Changing a nanobody's interface with a Xanthomonas uracil-DNA glycosylase-like domain-containing protein

Target sequence: MPDSTSYRATLVDSAHVRSLNQWVRGQCQRGLALPFFDPLDGGERARVMVLLESPARHAATPRFVSRDNPVPAQKNLKHFLEQVALPRNETILWNAVPWLPSAGETKKPLRKADLQEGVVMLLDVLSRLPRLHTIVFAGRIAQQCMPSVRESFPLLALFGMPHPSPLSVCTSPEVTKRILSVLSEAKRSLQTAPAAPREG

Starting nanobody, numbered sequentially along the chain: QVQLVESGGGLVQPGGSLRLSCVASGFTSSSGITNWFRQAPGKEREFVAGVIGRTGRTYYADSVKGRFTVSRDDAKNTVYLQMNSLKPEDTGVYYCKRISFGGVLSLWGQGTQVTVSS

The predicted pose of the binder on its target:
Amino acid sequence: MPDSTSYRATLVDSAHVRSLNQWVRGQCQRGLALPFFDPLDGGERARVMVLLESPARHAATPRFVSRDNPVPAQKNLKHFLEQVALPRNETILWNAVPWLPSAGETKKPLRKADLQEGVVMLLDVLSRLPRLHTIVFAGRIAQQCMPSVRESFPLLALFGMPHPSPLSVCTSPEVTKRILSVLSEAKRSLQTAPAAPREG
Amino acid sequence: QVQLVESGGGLVQPGGSLRLSCVASGFTSSSGITNWFRQAPGKEREFVAGVIGRTGRTYYADSVKGRFTVSRDDAKNTVYLQMNSLKPEDTGVYYCKRISFGGVLSLWGQGTQVTVSS
């Protein structure tokens, strides 16, 4: 198999992610370092978003928000999504604080202002997802976005779950059960309720 | 500096119509979201309808779908809520809220009273 990052890079402008990744490039031209949306996920066709905290540091370039990234939280998330059988082409991943730290900088604790800036970017991303029905907020930092998202996109179904990292999952078997329960509920919400927001 | 002003509320009979306006000033971009909310006495504020500025895509709470229409005039930086077939349960103070992408600005208007009395 070709390196998954190399293969993924050849797809970065695929139709379902092109507008999203053009938005990423626009933010980068304004001085932010953002990972691209994963073309192997649903892109603009996604019905479920899983919102994580922030990108992990890793060596691969170009960077993607991907369940295939070589970091433990993403490996766990990939496993959980497969276990509940959420179709990959119906999901999209993002981060509450979406930018990468500058090259060579030590990762600093997230500030309130970082989350505030990240929320504005999140709302812009959500406005570009016409088929989105559900957001699952993974971990306490991501869940701080819920009030703003509820207020801006009141028709979305919003769920909170524990973060999928080993630091969370290994504290109790109940954490895994809760994650799987929430992801199953998110999947069920797609089958029993009208999608929101709707296409205009 | 930056503000939202709602207008167009009033007293109407059931079955009547009103058009509310939400005029924004001091905003630098049409990229954002404008939502209408309402609050009846003794109840929580609830979502009514909204529009995404970039695309014009509209969305509605089930209780108003088919009766209310959101529209906009970008030249006047105004979002309208056309309310038709009004019912007593539509009574309340109507608020607009604007979120502007590219700036961290989330504003509420002052509200405009809508009363539908039988």

All structures and effects described here come from computational predictions, and none has been measured.

Mutant 1 applies T55N+R57L to CDR2 of the starting nanobody, the first reference. T55 has no stable target contact, while R57 packs against target P130. The pair is predicted to destabilize the complex and is dropped. N55 only grazes target S127, and L57 lies against target E199. Losing the P130 contact may outweigh a new hydrogen bond from binder R54 to S127.

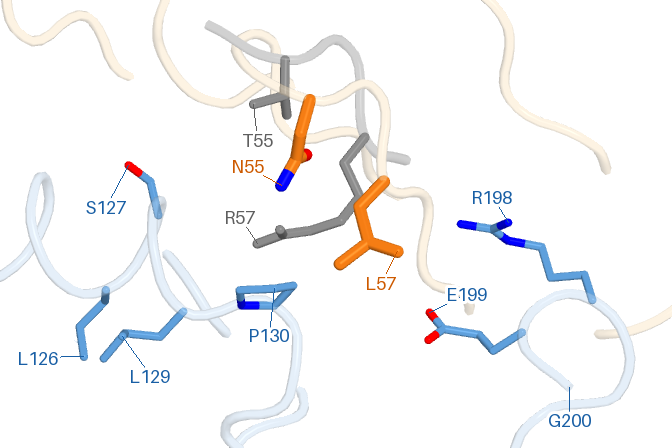
T55N+R57L near target S127, P130 and E199, with old side chains gray, new ones orange and target residues blue. Throughout, dashed lines are the polar contacts of just the one model drawn; the text counts only contacts that most of the models share.

Mutant 2 is I52V+G53L+R57L, all in CDR2. I52 rests on target S127, G53 has no lasting contact, and R57 meets target P130. This mutant ranks higher and becomes the reference. V52 stays on S127, L53 makes no stable contact, and this time L57 holds P130, whose nonpolar ring suits leucine. Binder I33, I99 and F101 gain packing across target E151 to F153, although N35 and R54 each lose a hydrogen bond. The interface may have settled more snugly, but no single change can be credited.

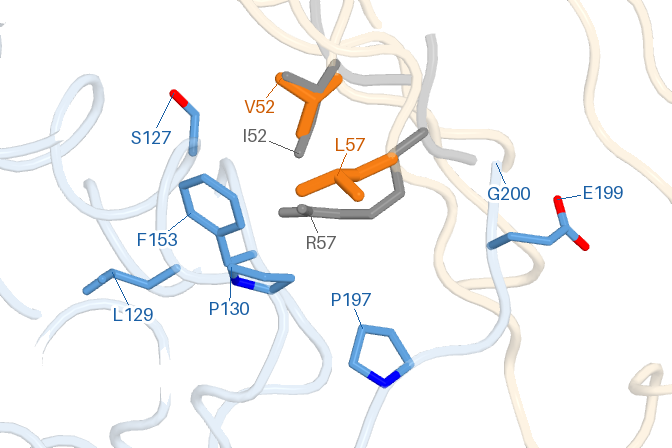
I52V and R57L near target S127, P130 and F153.

Mutant 3 combines G56S+Y59K in CDR2 with S106F in CDR3. G56 brushes target G200, Y59 lightly touches target L129, F153 and L155, and S106 hydrogen-bonds to target E151. The combination is predicted to bind far worse and is discarded. No reliable pose emerges. Plausible costs are a charged lysine beside hydrophobic residues and a phenylalanine that cannot replace serine's hydrogen bond.

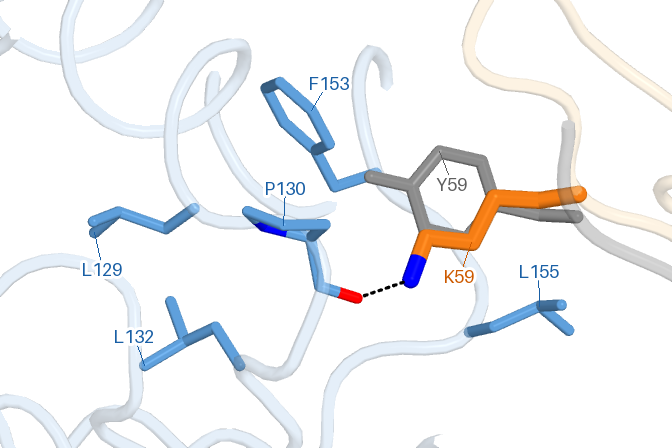
Y59K near target L129, F153 and L155.

Mutant 4 makes one change, L57S, at the CDR2 leucine that packs on target P130. It is expected to hurt badly, so leucine stays. S57 merely skims target R198 to G200. Binder R54 gains a contact with target R128, but I99 and S106 lose theirs with target E151, and F101 leaves target F153. Serine is probably too small and polar to cover the proline, and losing that support seems to loosen CDR3 as well.

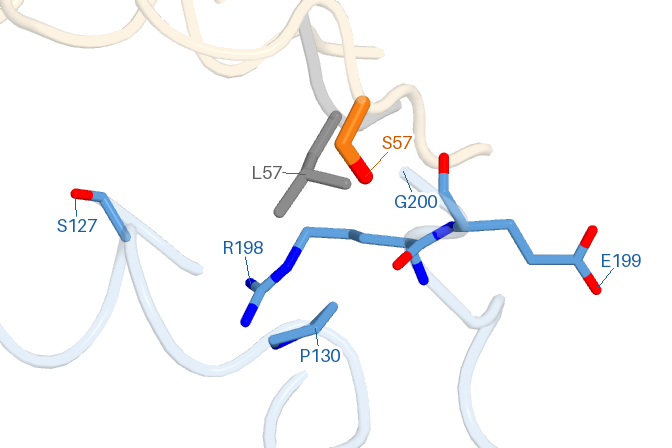
L57S near target P130, R198 and E199.

Mutant 5 is N35L+T58S. N35 in CDR1 hydrogen-bonds to the backbone of target S152, and T58 in CDR2 to that of target E199. The mutant ranks much lower and is set aside. L35 still packs against S152 but has no polar side-chain group to bond with, while S58 only brushes target P197 to G200. Giving up both backbone hydrogen bonds is the likely cost.

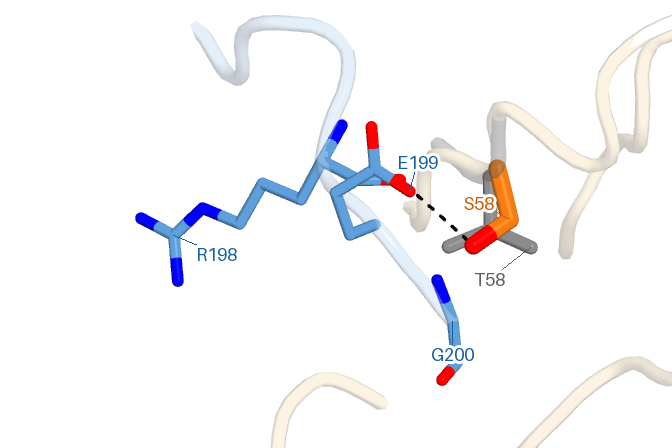
T58S beside target R198, E199 and G200.

Mutant 6, I33N+V52N+I99R, alters one residue in each CDR. On the target, I33 packs against S152 and F153, V52 against S127, and I99 against E151 and S152. These changes are predicted to be very harmful, and the reference stands. The binder cannot be placed with confidence. Replacing three hydrophobic side chains with polar or charged ones probably strips away too much packing, even though arginine could in principle pair with E151.

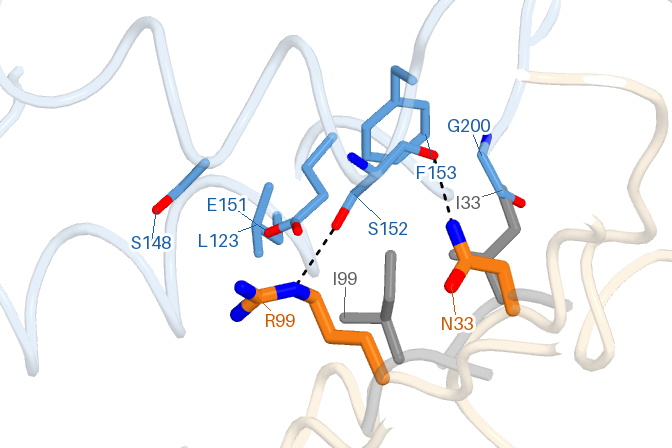
I33N and I99R near target E151, S152 and F153.

Mutant 7 tests I33V alone, shortening the CDR1 residue that sits on target S152 and F153. The change is predicted to stabilize the complex and joins the reference. V33 touches the same two residues, so the contacts do not explain the gain. Valine keeps the branched, nonpolar character with one carbon fewer, which may fit a tight space better.

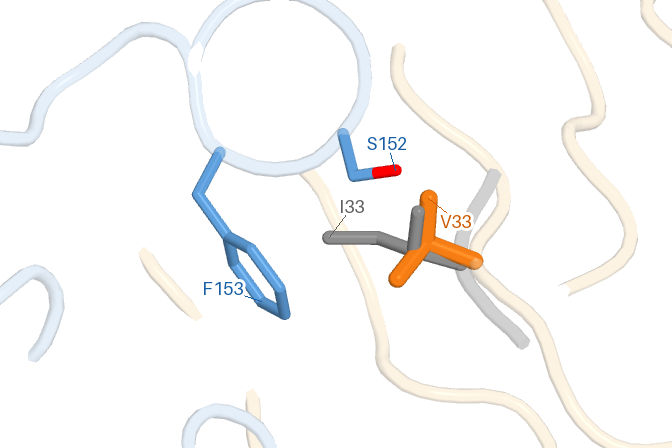
I33V beside target S152 and F153.

Mutant 8 introduces T55N+L57F in CDR2. In the current reference, T55 hydrogen-bonds to the backbone of target S127, and L57 covers target P130. Predicted binding is worse, and neither change is kept. F57 still packs on P130, but N55 hardly reaches S127, and binder Y59 loses target F153. Binder R54 picks up the S127 backbone bond and packing on target R128, apparently without making up the difference. Both mutants containing T55N rank lower, which casts suspicion on it without isolating it.

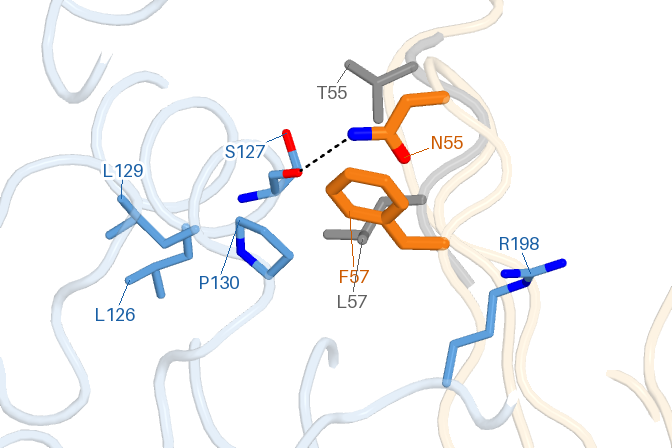
T55N+L57F near target S127 and P130.

Mutant 9 joins V52T+L57F in CDR2 to F101M in CDR3. V52 contacts target S127 and F153, L57 contacts target P130, and F101 lies against target L123, D124 and F153. The set is predicted to destabilize the complex severely and is abandoned. With no trustworthy pose, the cause is uncertain. Threonine brings a hydroxyl to a site next to F153, and flexible methionine lacks the flat ring of F101, so either could weaken the hydrophobic packing.

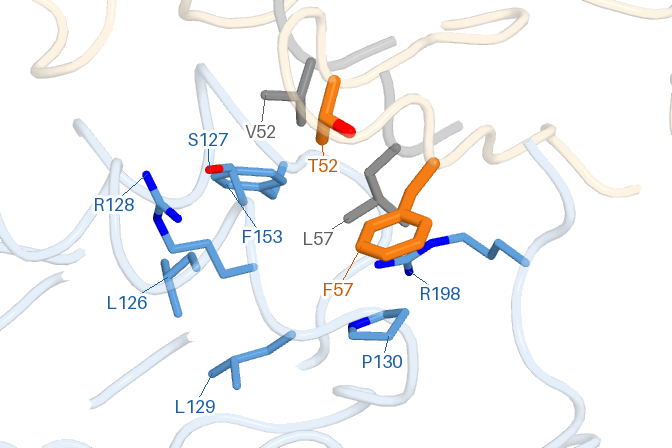
V52T and L57F near target S127, P130 and F153.

Mutant 10 is R54S+V104L. Neither R54 in CDR2 nor V104 in CDR3 has a stable target contact in the reference. The pair is expected to help, and both changes are carried forward. L104 packs on V119 and V120 in a target helix, while S54 just grazes target S127. Leucine's extra length likely lets it reach this hydrophobic patch. Removing arginine may also ease repulsion from target R128, and the two effects cannot be separated here.

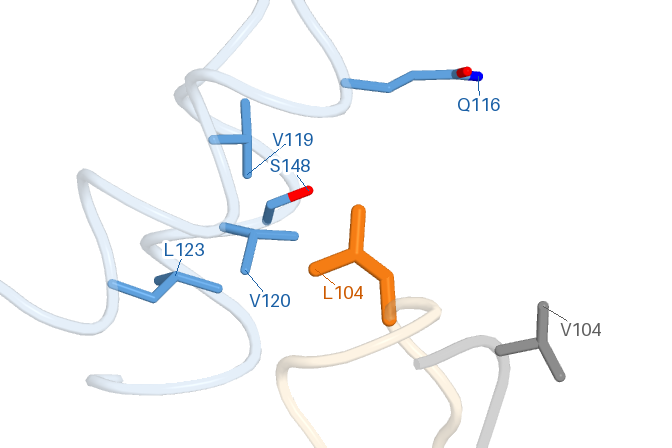
V104L near target V119 and V120, with the old binder laid onto the new pose.

Mutant 11 pairs L57G in CDR2 with I99L in CDR3. L57 rests on target P130, and I99 on target E151 and S152. The mutant ranks far lower, leaving the reference unchanged. G57 has no steady contact, and L99 retains only E151. Binder F101 gains target D124, but T55 releases target S127 and V52 loses target F153. As with L57S, shrinking position 57 seems to undermine other contacts, though I99L may contribute.

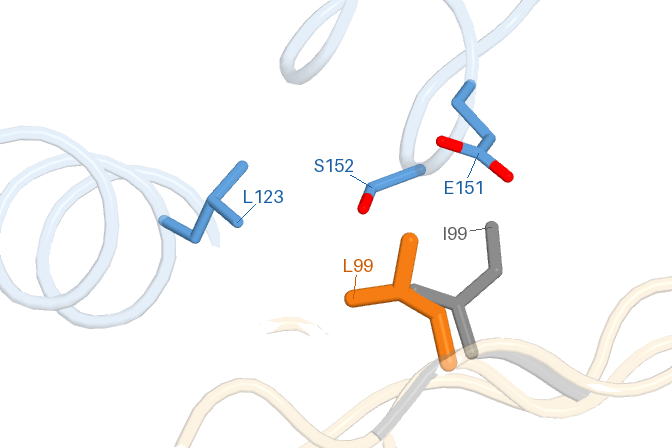
I99L near target L123, E151 and S152.

Mutant 12 is S54Y+L104V. S54 lightly touches target S127, and L104 packs against target V119 and V120. This pair is predicted to be harmful and is not adopted. Y54 only skims target R128, and V104 has no stable contact. The patch is lost again when valine returns, supporting the idea that position 104 needs leucine's reach, although the tyrosine may also matter.

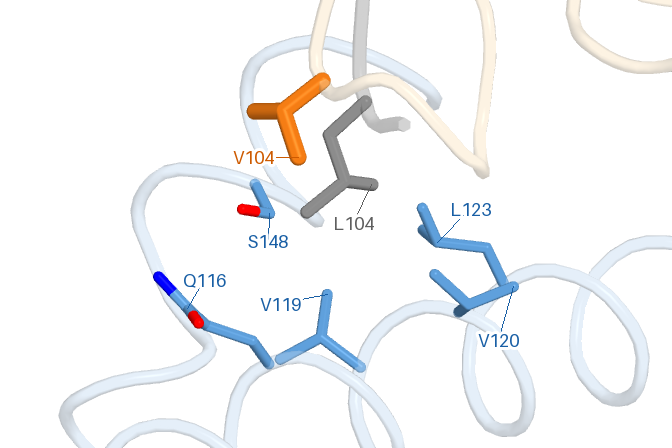
L104V near target V119 and V120.

Mutant 13 makes N35Q+F101L. N35 bonds to the backbone of target S152, and F101 packs on target L123 and F153. These changes are expected to hurt greatly and are dropped. Although both look conservative, no confident arrangement results. Glutamine's extra carbon may misplace the hydrogen-bonding amide, and leucine may be too small to bridge the two hydrophobic target residues.

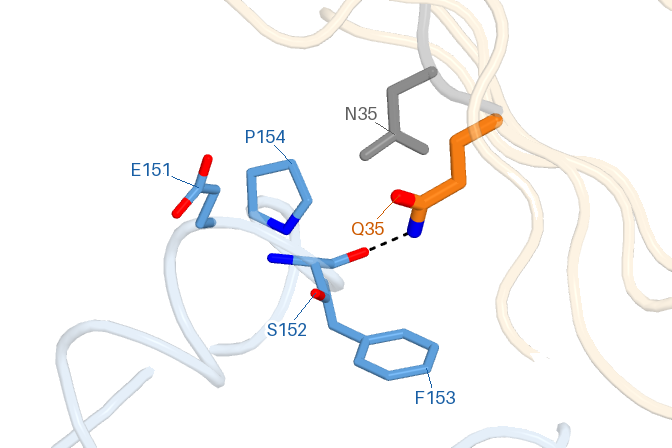
N35Q near target E151, S152 and F153.

Mutant 14 is T58W+I99N. T58 in CDR2 now only brushes target P197 and R198, while I99 in CDR3 packs on target E151 and S152. The mutant is predicted to bind worse, so the reference holds. W58 packs on target E199, N99 keeps both of isoleucine's partners, and F101 gains target D124. However, binder V52 loses target F153, and E151 loses packing from binder K97 and its hydrogen bond with S106. The added contacts seem a poor trade for those around E151 and F153.

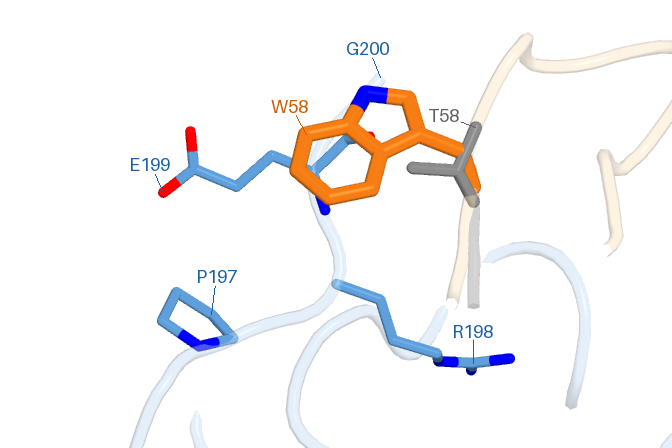
T58W beside target P197, R198 and E199.

Mutant 15 tries V33F alone, at the CDR1 contact with target S152 and F153. It ranks much lower, and valine stays. The prediction yields no dependable pose. Since valine outranks isoleucine and phenylalanine fares far worse than valine, this site probably has room for only a small side chain.

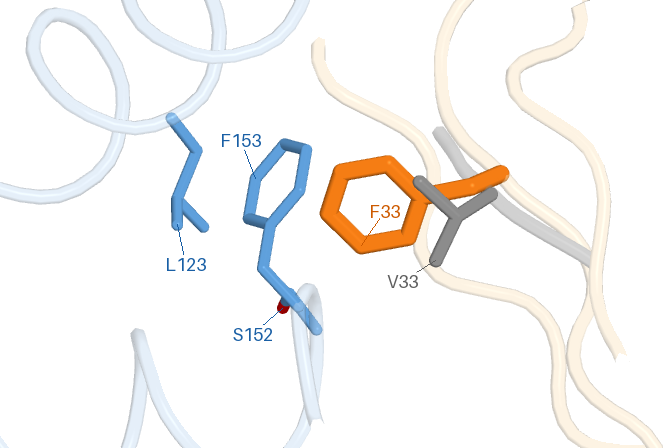
V33F near target L123, S152 and F153.

Mutant 16 combines T58Y+F101V. T58 makes glancing contact with target P197 and R198, and F101 spans target L123 and F153. The pair is predicted to be strongly destabilizing and is not kept. Again the binder has no reliable placement. Valine probably leaves a gap where the ring sat. Every mutant replacing F101 loses a confident pose, although each also carries other changes.

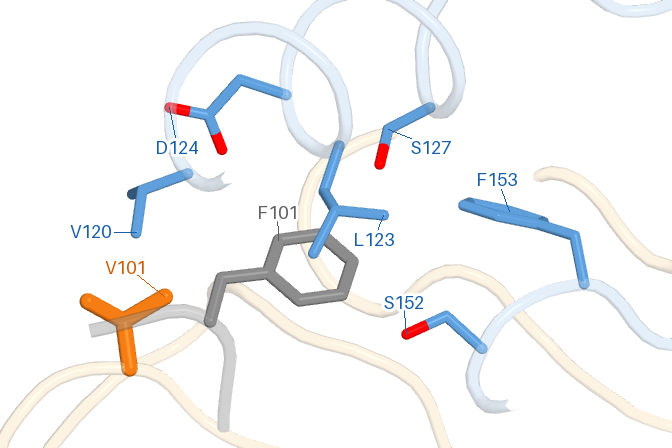
F101V near target L123 and F153, with the mutant laid onto the reference's pose.

The best design is mutant 10, which carries I33V+I52V+G53L+R54S+R57L+V104L. It ranks far higher than the starting nanobody, and its predicted interface is confident.

Final sequence: QVQLVESGGGLVQPGGSLRLSCVASGFTSSSGVTNWFRQAPGKEREFVAGVVLSTGLTYYADSVKGRFTVSRDDAKNTVYLQMNSLKPEDTGVYYCKRISFGGLLSLWGQGTQVTVSS

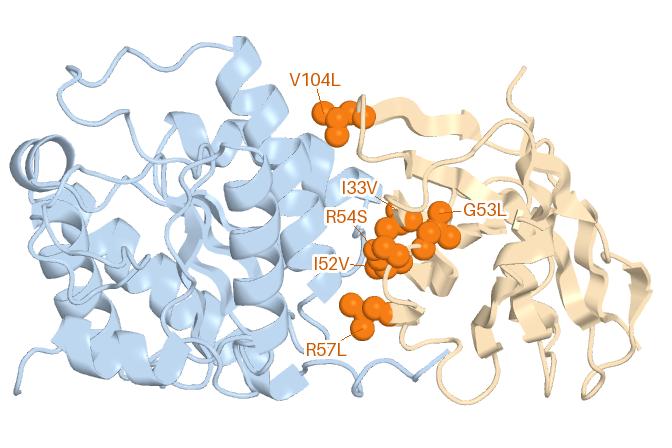
The final complex, with the target pale blue, the binder pale orange and side chains that differ from the start as orange spheres.

Against this target, the predictions favor closely fitted hydrophobic side chains around target F153. That means a small valine at binder position 33, supported by V52, Y59 and the aromatic F101, which also reaches target L123. Leucine suits position 57, covering target P130, and position 104, reaching target V119 and V120. I99 packs on target E151 and S152, while framework F47 meets target P154 and L155 and framework Y60 meets target R198.

The favored design also keeps specific polar contacts. Binder K97 forms a salt bridge and S106 a hydrogen bond with target E151, while N35 and T55 bond to the backbones of target S152 and S127, respectively. The single changes argue most directly against a bulky ring at 33 and a small polar residue at 57. More tentatively, the combined changes argue against replacing F101, altering N35 or T55, shortening L104, or putting polar and charged side chains into the hydrophobic contacts.